# A minibinder against a bacterial MBL fold hydrolase

Our target is a bacterial hydrolase with the metallo-β-lactamase (MBL) fold. The site we are looking at combines an exposed strand near its N terminus, a loop carrying both charges, and a partly hydrophobic helical surface.

Here is the target: MQLVFEQIRTGGDRNFGYLLADRDAKQAVLIDPSYTPETLVARAAEQHLRVTYIINTHGHQDHINGNDKAVELTGAPVAGHPALPTPVDVPLRDGQELTVGAVRLRFMHVPGHAADHLVVYEPSYELLITGDLLFVGKIGGTSTEVDARTEWDSLQRLLKAVPDSATVWPGHDYGVRPSSTVGIERKTNPFLLCPDENAFVRLKAEWPEFKKQHGLK

And here is the starting binder, 90 residues long: MKISKEQIKEIIDIFDDVEKEYEELKKKNKAFGIKPPKDKEPSEAPDFDIDVDGSPKTAKELLIELQAAGLGSYATYNLLKEVYKEEENK

Predicted starting complex, target first:
């Protein structure tokens, strides 16, 4: 089996969408094909890949706003958490799997940033598509302290379920690199360096002011 | 920010290791047939005054603060390497 995996800038605030496929089976999925879904569709078509699912990591508009166009271009069903604020043809819940030819995708429900948030893990190549839960050097924003504590729990569950060698493929190009590994993030990501939940919540509560003072974001 | 010479070195070593790990990641991706994105150009470091002096904070706490200020960019890493080099040339 030959993997196709492409990280593509789609628009917005440095959004990433993903093309993931089994080249031998000629079957692909699009993950968060936002803003310019025709770019991902064109990449699939150039490689003679049929899109079998459109997958969303979560229901924020900058991740789902290309779904209608992607459906129009491919005819593929939309897969995602049933709470997504857009039509879902294939509901995905914690622990569910989808296949793309011989490629297996595992989904974990990781609320905090969004109640409908999933991460996608491909265990053979150790690809972790994290949406807006985990970025390179940063973490998903949360609206309330309760959401931040929920995100902490989700993050701890994720980090126990995947190896440090798993590669991190985020929903936005917010970091110094477009991708990372869990191992690298454990050593350098300030939110993963927090010793406990209270430190994590405190760091998040203080983060916007620090960024503003230093011209970040 | 006050950071001891030893803490600067410890943080530099962490980023040296990360650079090595990222190069291995790129090799792993190529071997798997993953089409990697182009690496980003380094961002400009934020304005931080580094005071090479004792600090009550741990290197881990200082690393959190530096990254909150934009550390994780090549510019900040390069700043700490320059500061360390200057301290050695005394």
């Amino acid at each position: 089996m030959q993997l196709v995996f492409e990280q593509i800038r789609t628009g917005g605030d440095r959004n990433f969408g993903y093309l993931l496929a089994d080249r031998d089976a000629k079957q692909a999925v699009l993950i968060d094909p936002s803003y310019t879904p025709e770019t991902l569709v064109a990449r699939a078509a150039e490689q003679h890949l049929r899109v079998t699912y459109i997958i969303n990591t979560h229901g924020h508009q900058d991740h789902i706003n290309g779904n209608d166009k992607a459906v129009e271009l491919t005819g593929a069903p939309v897969a995602g958490h049933p709470a997504l604020p857009t039509p879902v043809d294939v509901p995905l819940r914690d622990g569910q799997e989808l296949t793309v030819g011989a490629v297996r995708l595992r989904f974990m429900h990781v609320p905090g940033h969004a109640a409908d948030h999933l991460v996608v893990y491909e265990p053979s190549y150790e690809l972790l598509i994290t949406g807006d839960l985990l970025f390179v050097g940063k973490i998903g924003g949360t609206s309330t302290e309760v959401d931040a504590r929920t995100e902490w729990d989700s993050l701890q569950r994720l980090l126990k379920a995947v190896p440090d060698s798993a590669t991190v493929w985020p929903g936005h190009d917010y970091g110094v690199r477009p991708s990372s590994t869990v191992g690298i993030e454990r050593k350098t990501n300030p939110f993963l360096l927090c010793p406990d939940e209270n430190a994590f919540v405190r760091l998040k509560a203080e983060w916007p002011e620090f960024k503003k003072q230093h011209g970040l974001k | 920010m006050k950071i001891s010479k030893e803490q600067i070195k410890e943080i530099i070593d962490i980023f040296d290791d990360v650079e090595k790990e990222y190069e291995e990641l790129k090799k792993k991706n190529k071997a798997f047939g993953i089409k990697p994105p182009k690496d980003k150009e380094p961002s400009e470091a934020p304005d931080f005054d580094i005071d090479v002096d004792g600090s009550p904070k741990t290197a881990k706490e200082l690393l959190i603060e530096l990254q909150a200020a934009g550390l994780g960019s090549y510019a900040t890493y390069n700043l700490l390497k320059e500061v360390y080099k200057e301290e050695e040339n005394k």

All the structures and binding effects I describe come from a prediction model, with no laboratory measurement behind them. Replacements are always in the binder, and we compare each variant with its parent, the best design up to that point.

## The helices and the long loop

We begin with phenylalanine 32 to leucine and phenylalanine 48 to leucine. The modelled interaction hardly changes. In the first helix, Leu32 rests against the target's Tyr125 just as phenylalanine does, so the ring seems dispensable. Loop position 48 goes from having no stable partner to grazing the target's His214. We keep the parent.

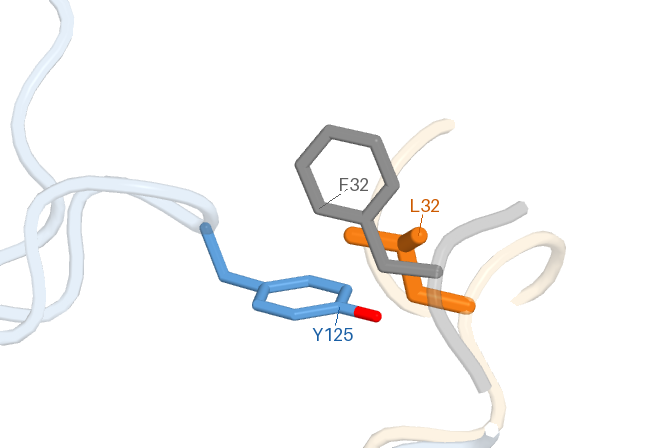
Phenylalanine 32 to leucine beside Tyr125, with the old side chain gray, the new one orange and target residues blue. The close-ups each come from a single predicted structure, whose polar contacts are dashed; the text follows the consensus of the predictions, so the two can differ.

Next is glutamine 67 to tyrosine, and the modelled interaction gets weaker. From the second helix, glutamine hydrogen-bonds to the backbone of the target's Thr188 and lies against its Pro190. Tyrosine touches both but loses the bond, which probably explains the cost. Glutamine stays.

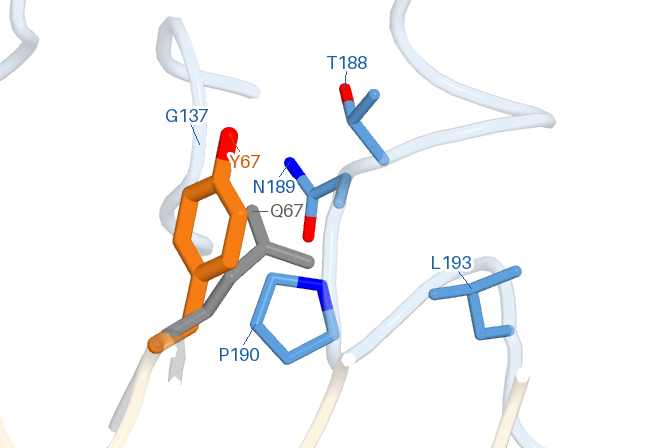
Glutamine 67 to tyrosine, near the target's Thr188 and Pro190.

Now take lysine 28 to glutamate with leucine 63 to phenylalanine. The modelled interaction is far weaker, and both are dropped. Position 28, in the first helix, loses its salt bridge to the target's Glu126, whose charge it now shares. Position 63, in the second, shifts from the target's Leu193 to its Thr188. Either could be responsible.

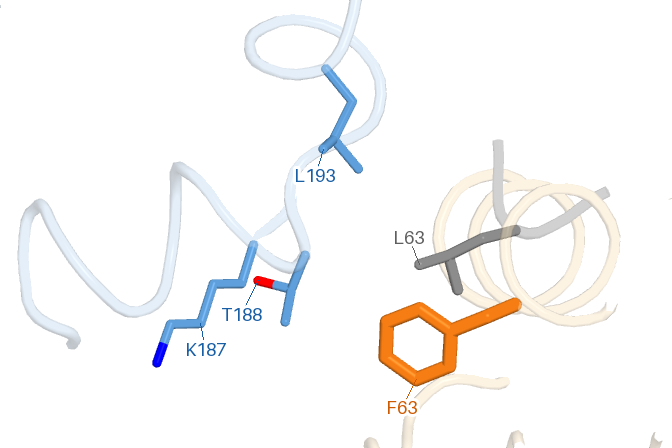
Leucine 63 to phenylalanine, with the target's Thr188 and Leu193.

Pairing alanine 68 to serine with alanine 69 to lysine leaves the modelled interaction about level. Both second-helix positions lose the target's Phe210, while Ser68 still reaches its Trp207. That suggests the lost contact matters little, and the parent stands.

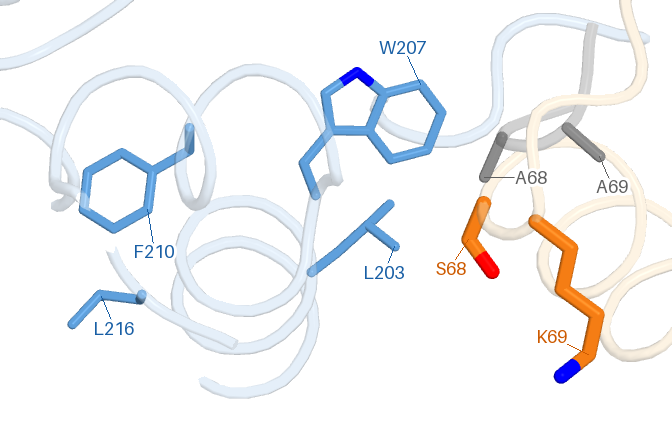
Alanine 68 to serine and alanine 69 to lysine, by the target's Trp207 and Phe210.

With valine 18 to leucine, the modelled interaction weakens sharply. Valine sits in the first helix against the target's Ile184 and Thr188. The leucine variant cannot be placed reliably on the target, so crowding by the longer side chain is only an inference. We discard it.

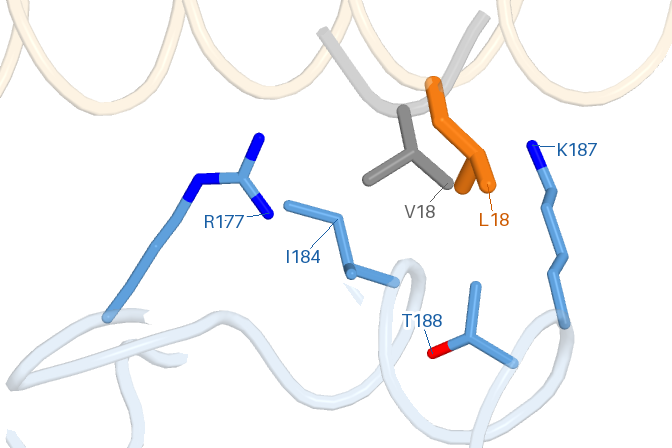
Valine 18 to leucine, facing the target's Ile184 and Thr188.

Along the same helix come glutamate 19 to leucine and glutamate 21 to histidine. Together they make the modelled interaction much weaker. In the parent, these glutamates form salt bridges with the target's Arg177 and Lys187, respectively. The variant has no trustworthy bound arrangement, plausibly because that charge pairing is gone, though we cannot separate the replacements. Both glutamates stay.

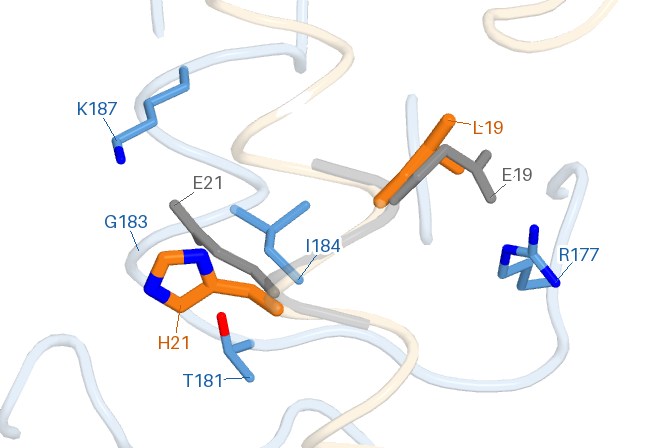
Glutamate 19 to leucine and glutamate 21 to histidine, near the target's Arg177 and Lys187.

## Along the target's strand

In the binder's long loop, we change proline 37 to glutamate, and the modelled interaction gets stronger. Proline leans on the target's Pro178. Glutamate instead lies against the target's Gln7, Arg9 and Phe16, hydrogen-bonding through its own backbone to Gln7 and also bonding to the backbone of Arg9. Proline has no amide hydrogen to donate, so replacing it probably helps the loop pair with this strand. This variant becomes the parent.

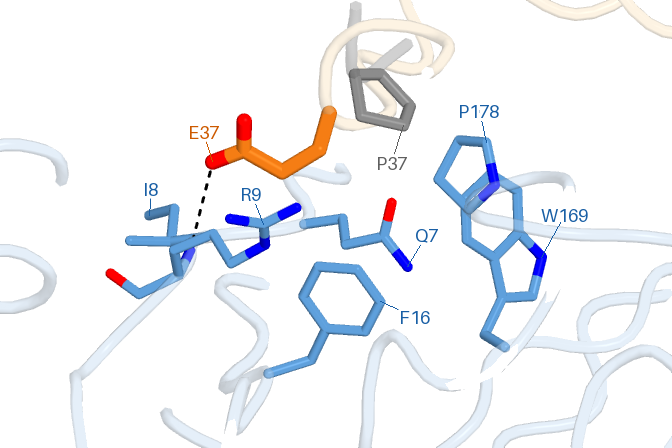
Proline 37 to glutamate, alongside the target's Gln7, Arg9 and Phe16.

What about glutamate 37 to proline, together with alanine 68 to serine? The modelled interaction weakens, so neither is kept. Pro37 still touches the target's Gln7, Arg9 and Phe16, but without the hydrogen bonds, and Ser68 again loses the target's Phe210. Given the previous variant, proline is the likelier cause.

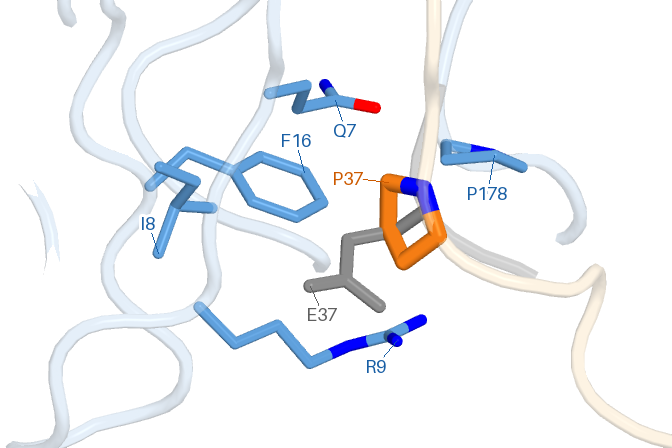
Glutamate 37 to proline, with the target's Gln7, Arg9, Phe16 and Pro178.

## Around the target's charged loop

In the third helix, serine 73 to tyrosine strengthens the modelled interaction. Serine touches only the target's Val176, whereas tyrosine also reaches its Thr188, apparently bridging the loop and the helical surface. We carry Tyr73 forward.

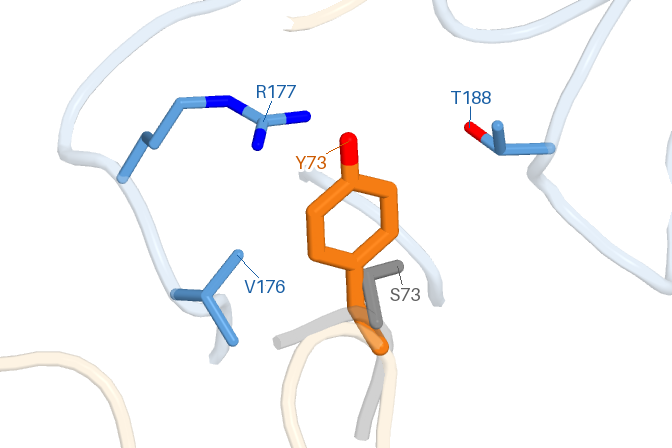
Serine 73 to tyrosine, by the target's Val176, Arg177 and Thr188.

Going on from tyrosine 73 to leucine makes no real difference to the modelled interaction. Leucine covers the same two target residues, suggesting that nonpolar bulk matters more here than the ring or hydroxyl. The parent keeps tyrosine.

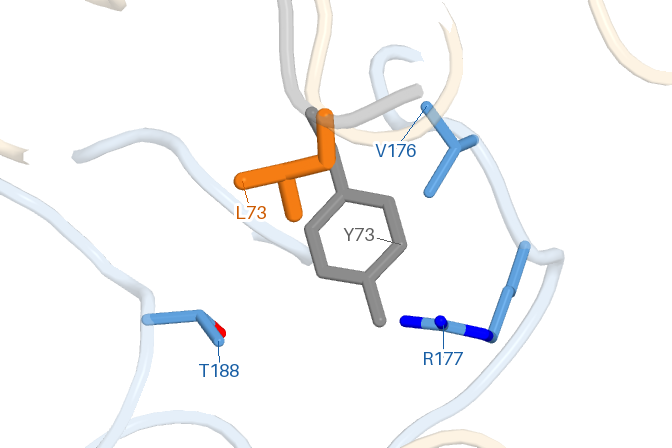
Tyrosine 73 to leucine, against the target's Val176 and Thr188.

Back in the long loop, lysine 40 to arginine gives a weaker modelled interaction. Both residues form a salt bridge with the target's Asp173 and hydrogen-bond to its backbone at Asp173 and Gly175. Arginine, however, also comes close to the target's Arg9, and repulsion between these positive charges may be the penalty. Lysine stays.

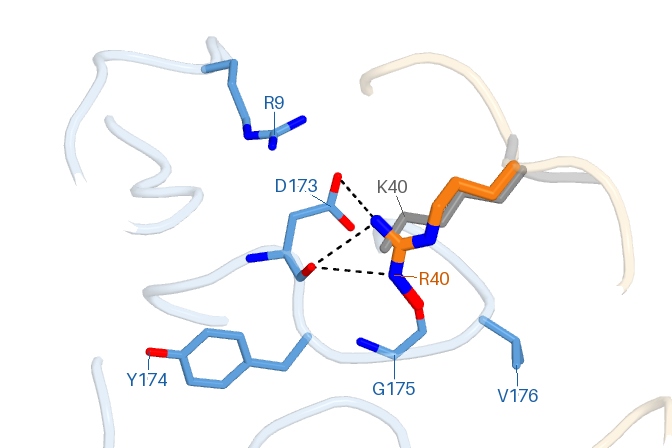
Lysine 40 to arginine, among the target's Arg9, Asp173 and Gly175.

When lysine 40 to tyrosine accompanies leucine 63 to phenylalanine, the modelled interaction becomes far weaker. Tyr40 lies along the target's Val176, Arg177 and Pro178, giving up lysine's salt bridge and hydrogen bonds. Phe63 keeps the target's Leu193 and adds its Thr188. The lost polar contacts are a plausible cause, but Phe63 has now appeared in two much poorer variants, so it may share the blame. Neither is retained.

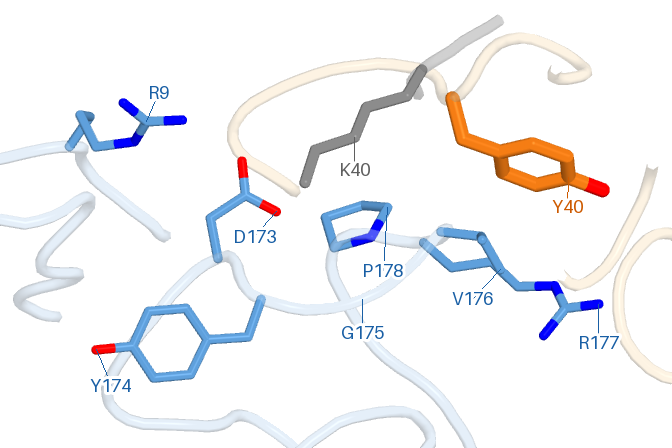
Lysine 40 to tyrosine, beside the target's loop from Asp173 to Pro178.

## The strand edge and the helical face

Changing lysine 35 to asparagine, also in the long loop, leaves the modelled interaction much as it was. Both residues pair backbone to backbone with the target's Phe5 and Gln7 and touch its Glu6. Asparagine removes a positive charge near the target's Arg43, with no evident benefit, so the parent remains.

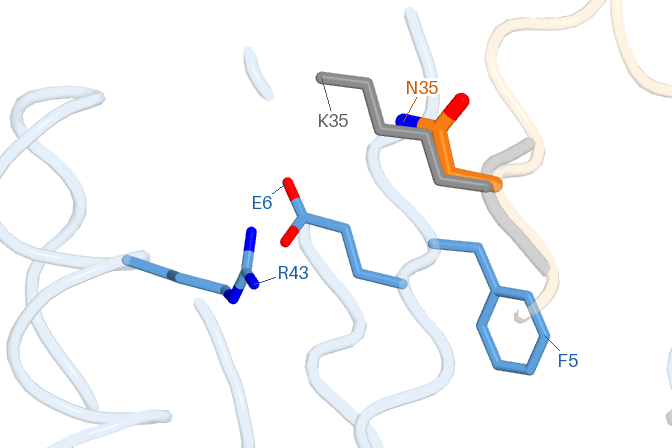
Lysine 35 to asparagine, near the target's Phe5, Glu6 and Arg43.

We turn to valine 18 to alanine, and the modelled interaction grows stronger. In this parent, valine touches the target's Ile184 and Lys187, while alanine keeps only Ile184. Nearby, the binder's Glu21 gains hydrogen bonds to the target's Thr181 and the backbone of its Ile184. A smaller side chain may let the helix settle closer, which would also fit the leucine result. Ala18 joins the parent.

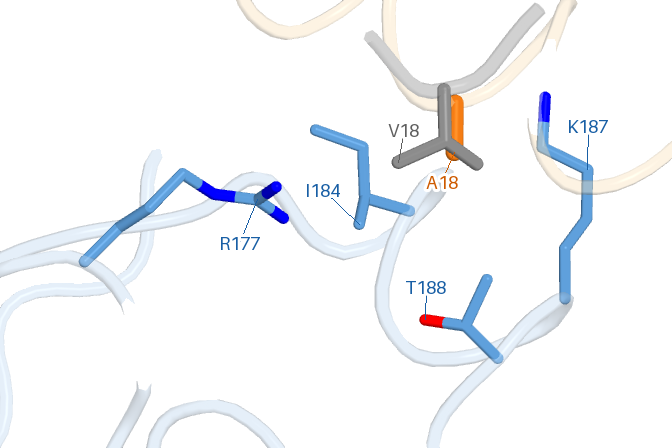
Valine 18 to alanine, opposite the target's Ile184 and Lys187.

With lysine 35 to leucine, the modelled interaction holds steady. The backbone pairing with the target's Phe5 and Gln7 survives again, so this position seems to work mainly through its main chain. We leave lysine in place.

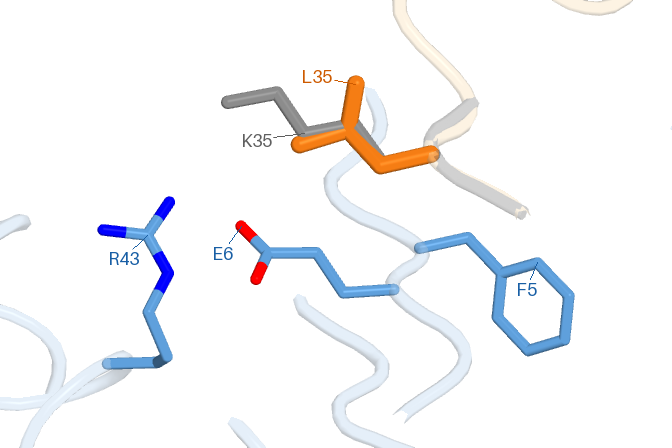
Lysine 35 to leucine, with the target's Phe5, Glu6 and Arg43.

## The binder's body and the long loop

Combine glycine 54 to proline, in the loop, with alanine 75 to glycine, in the third helix, and the modelled interaction comes out stronger. Neither position has a lasting target contact before or after. The binder's Phe15 newly meets the target's Thr188, but the contacts do not explain how either replacement helps. Both go forward.

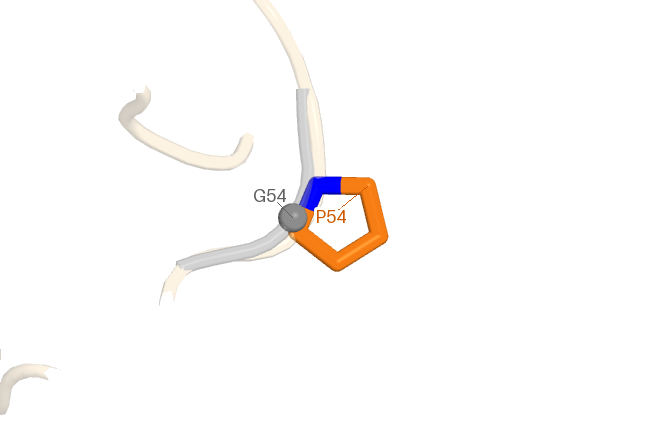
Glycine 54 to proline, with no target residue near enough to draw.

For glutamate 37 to threonine plus lysine 60 to threonine, the modelled interaction is essentially unchanged. Thr37 loses the target's Ile8 and Arg9, yet keeps its backbone bond to the target's Gln7 and adds a side-chain bond there. In the second helix, Thr60 touches the target's Leu193 as lysine does. Backbone bonding at position 37 thus looks more important than charge. The parent is retained.

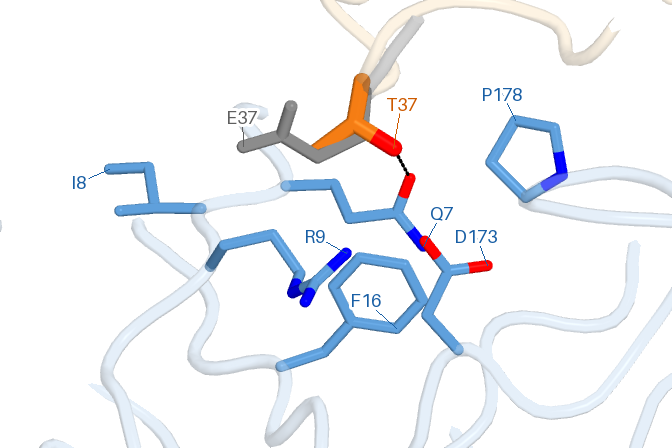
Glutamate 37 to threonine, alongside the target's Gln7, Arg9 and Phe16.

## The interface as a whole

The best design carries Ala18, Glu37, Pro54, Tyr73 and Gly75. Its modelled interaction is far stronger than the starting binder's, and its interface is confidently predicted.

Its sequence is: MKISKEQIKEIIDIFDDAEKEYEELKKKNKAFGIKPEKDKEPSEAPDFDIDVDPSPKTAKELLIELQAAGLGYYGTYNLLKEVYKEEENK

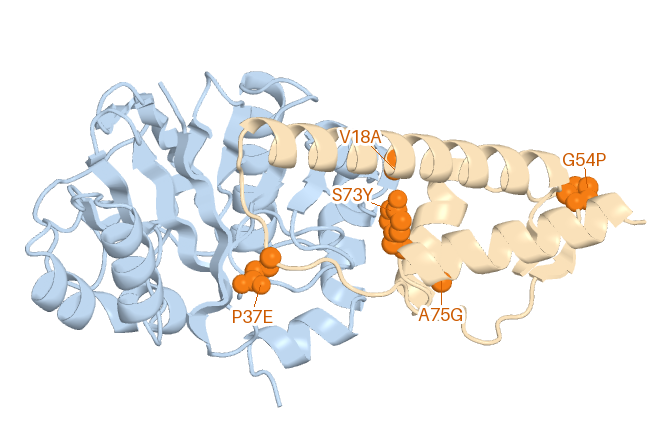
The final complex, with the target pale blue, the binder pale orange and side chains that differ from the start as orange spheres.

So what does this target want? Along its exposed strand, the predictions favor backbone hydrogen bonds from binder positions 35 and 37, with some freedom in the side chains. At its charged loop, they favor lysine at binder position 40 and a substantial side chain, tyrosine or leucine, at 73. Against its helical surface, they favor a small residue at binder position 18 and a hydrogen-bonding glutamine at 67.

They disfavor leucine at 18, proline at 37, arginine at 40 and tyrosine at 67. More tentatively, because the evidence comes from paired replacements, they favor keeping the binder's Glu19, Glu21 and Lys28 opposite complementary charges, keeping Pro54 and Gly75 together, and avoiding tyrosine at 40 and phenylalanine at 63.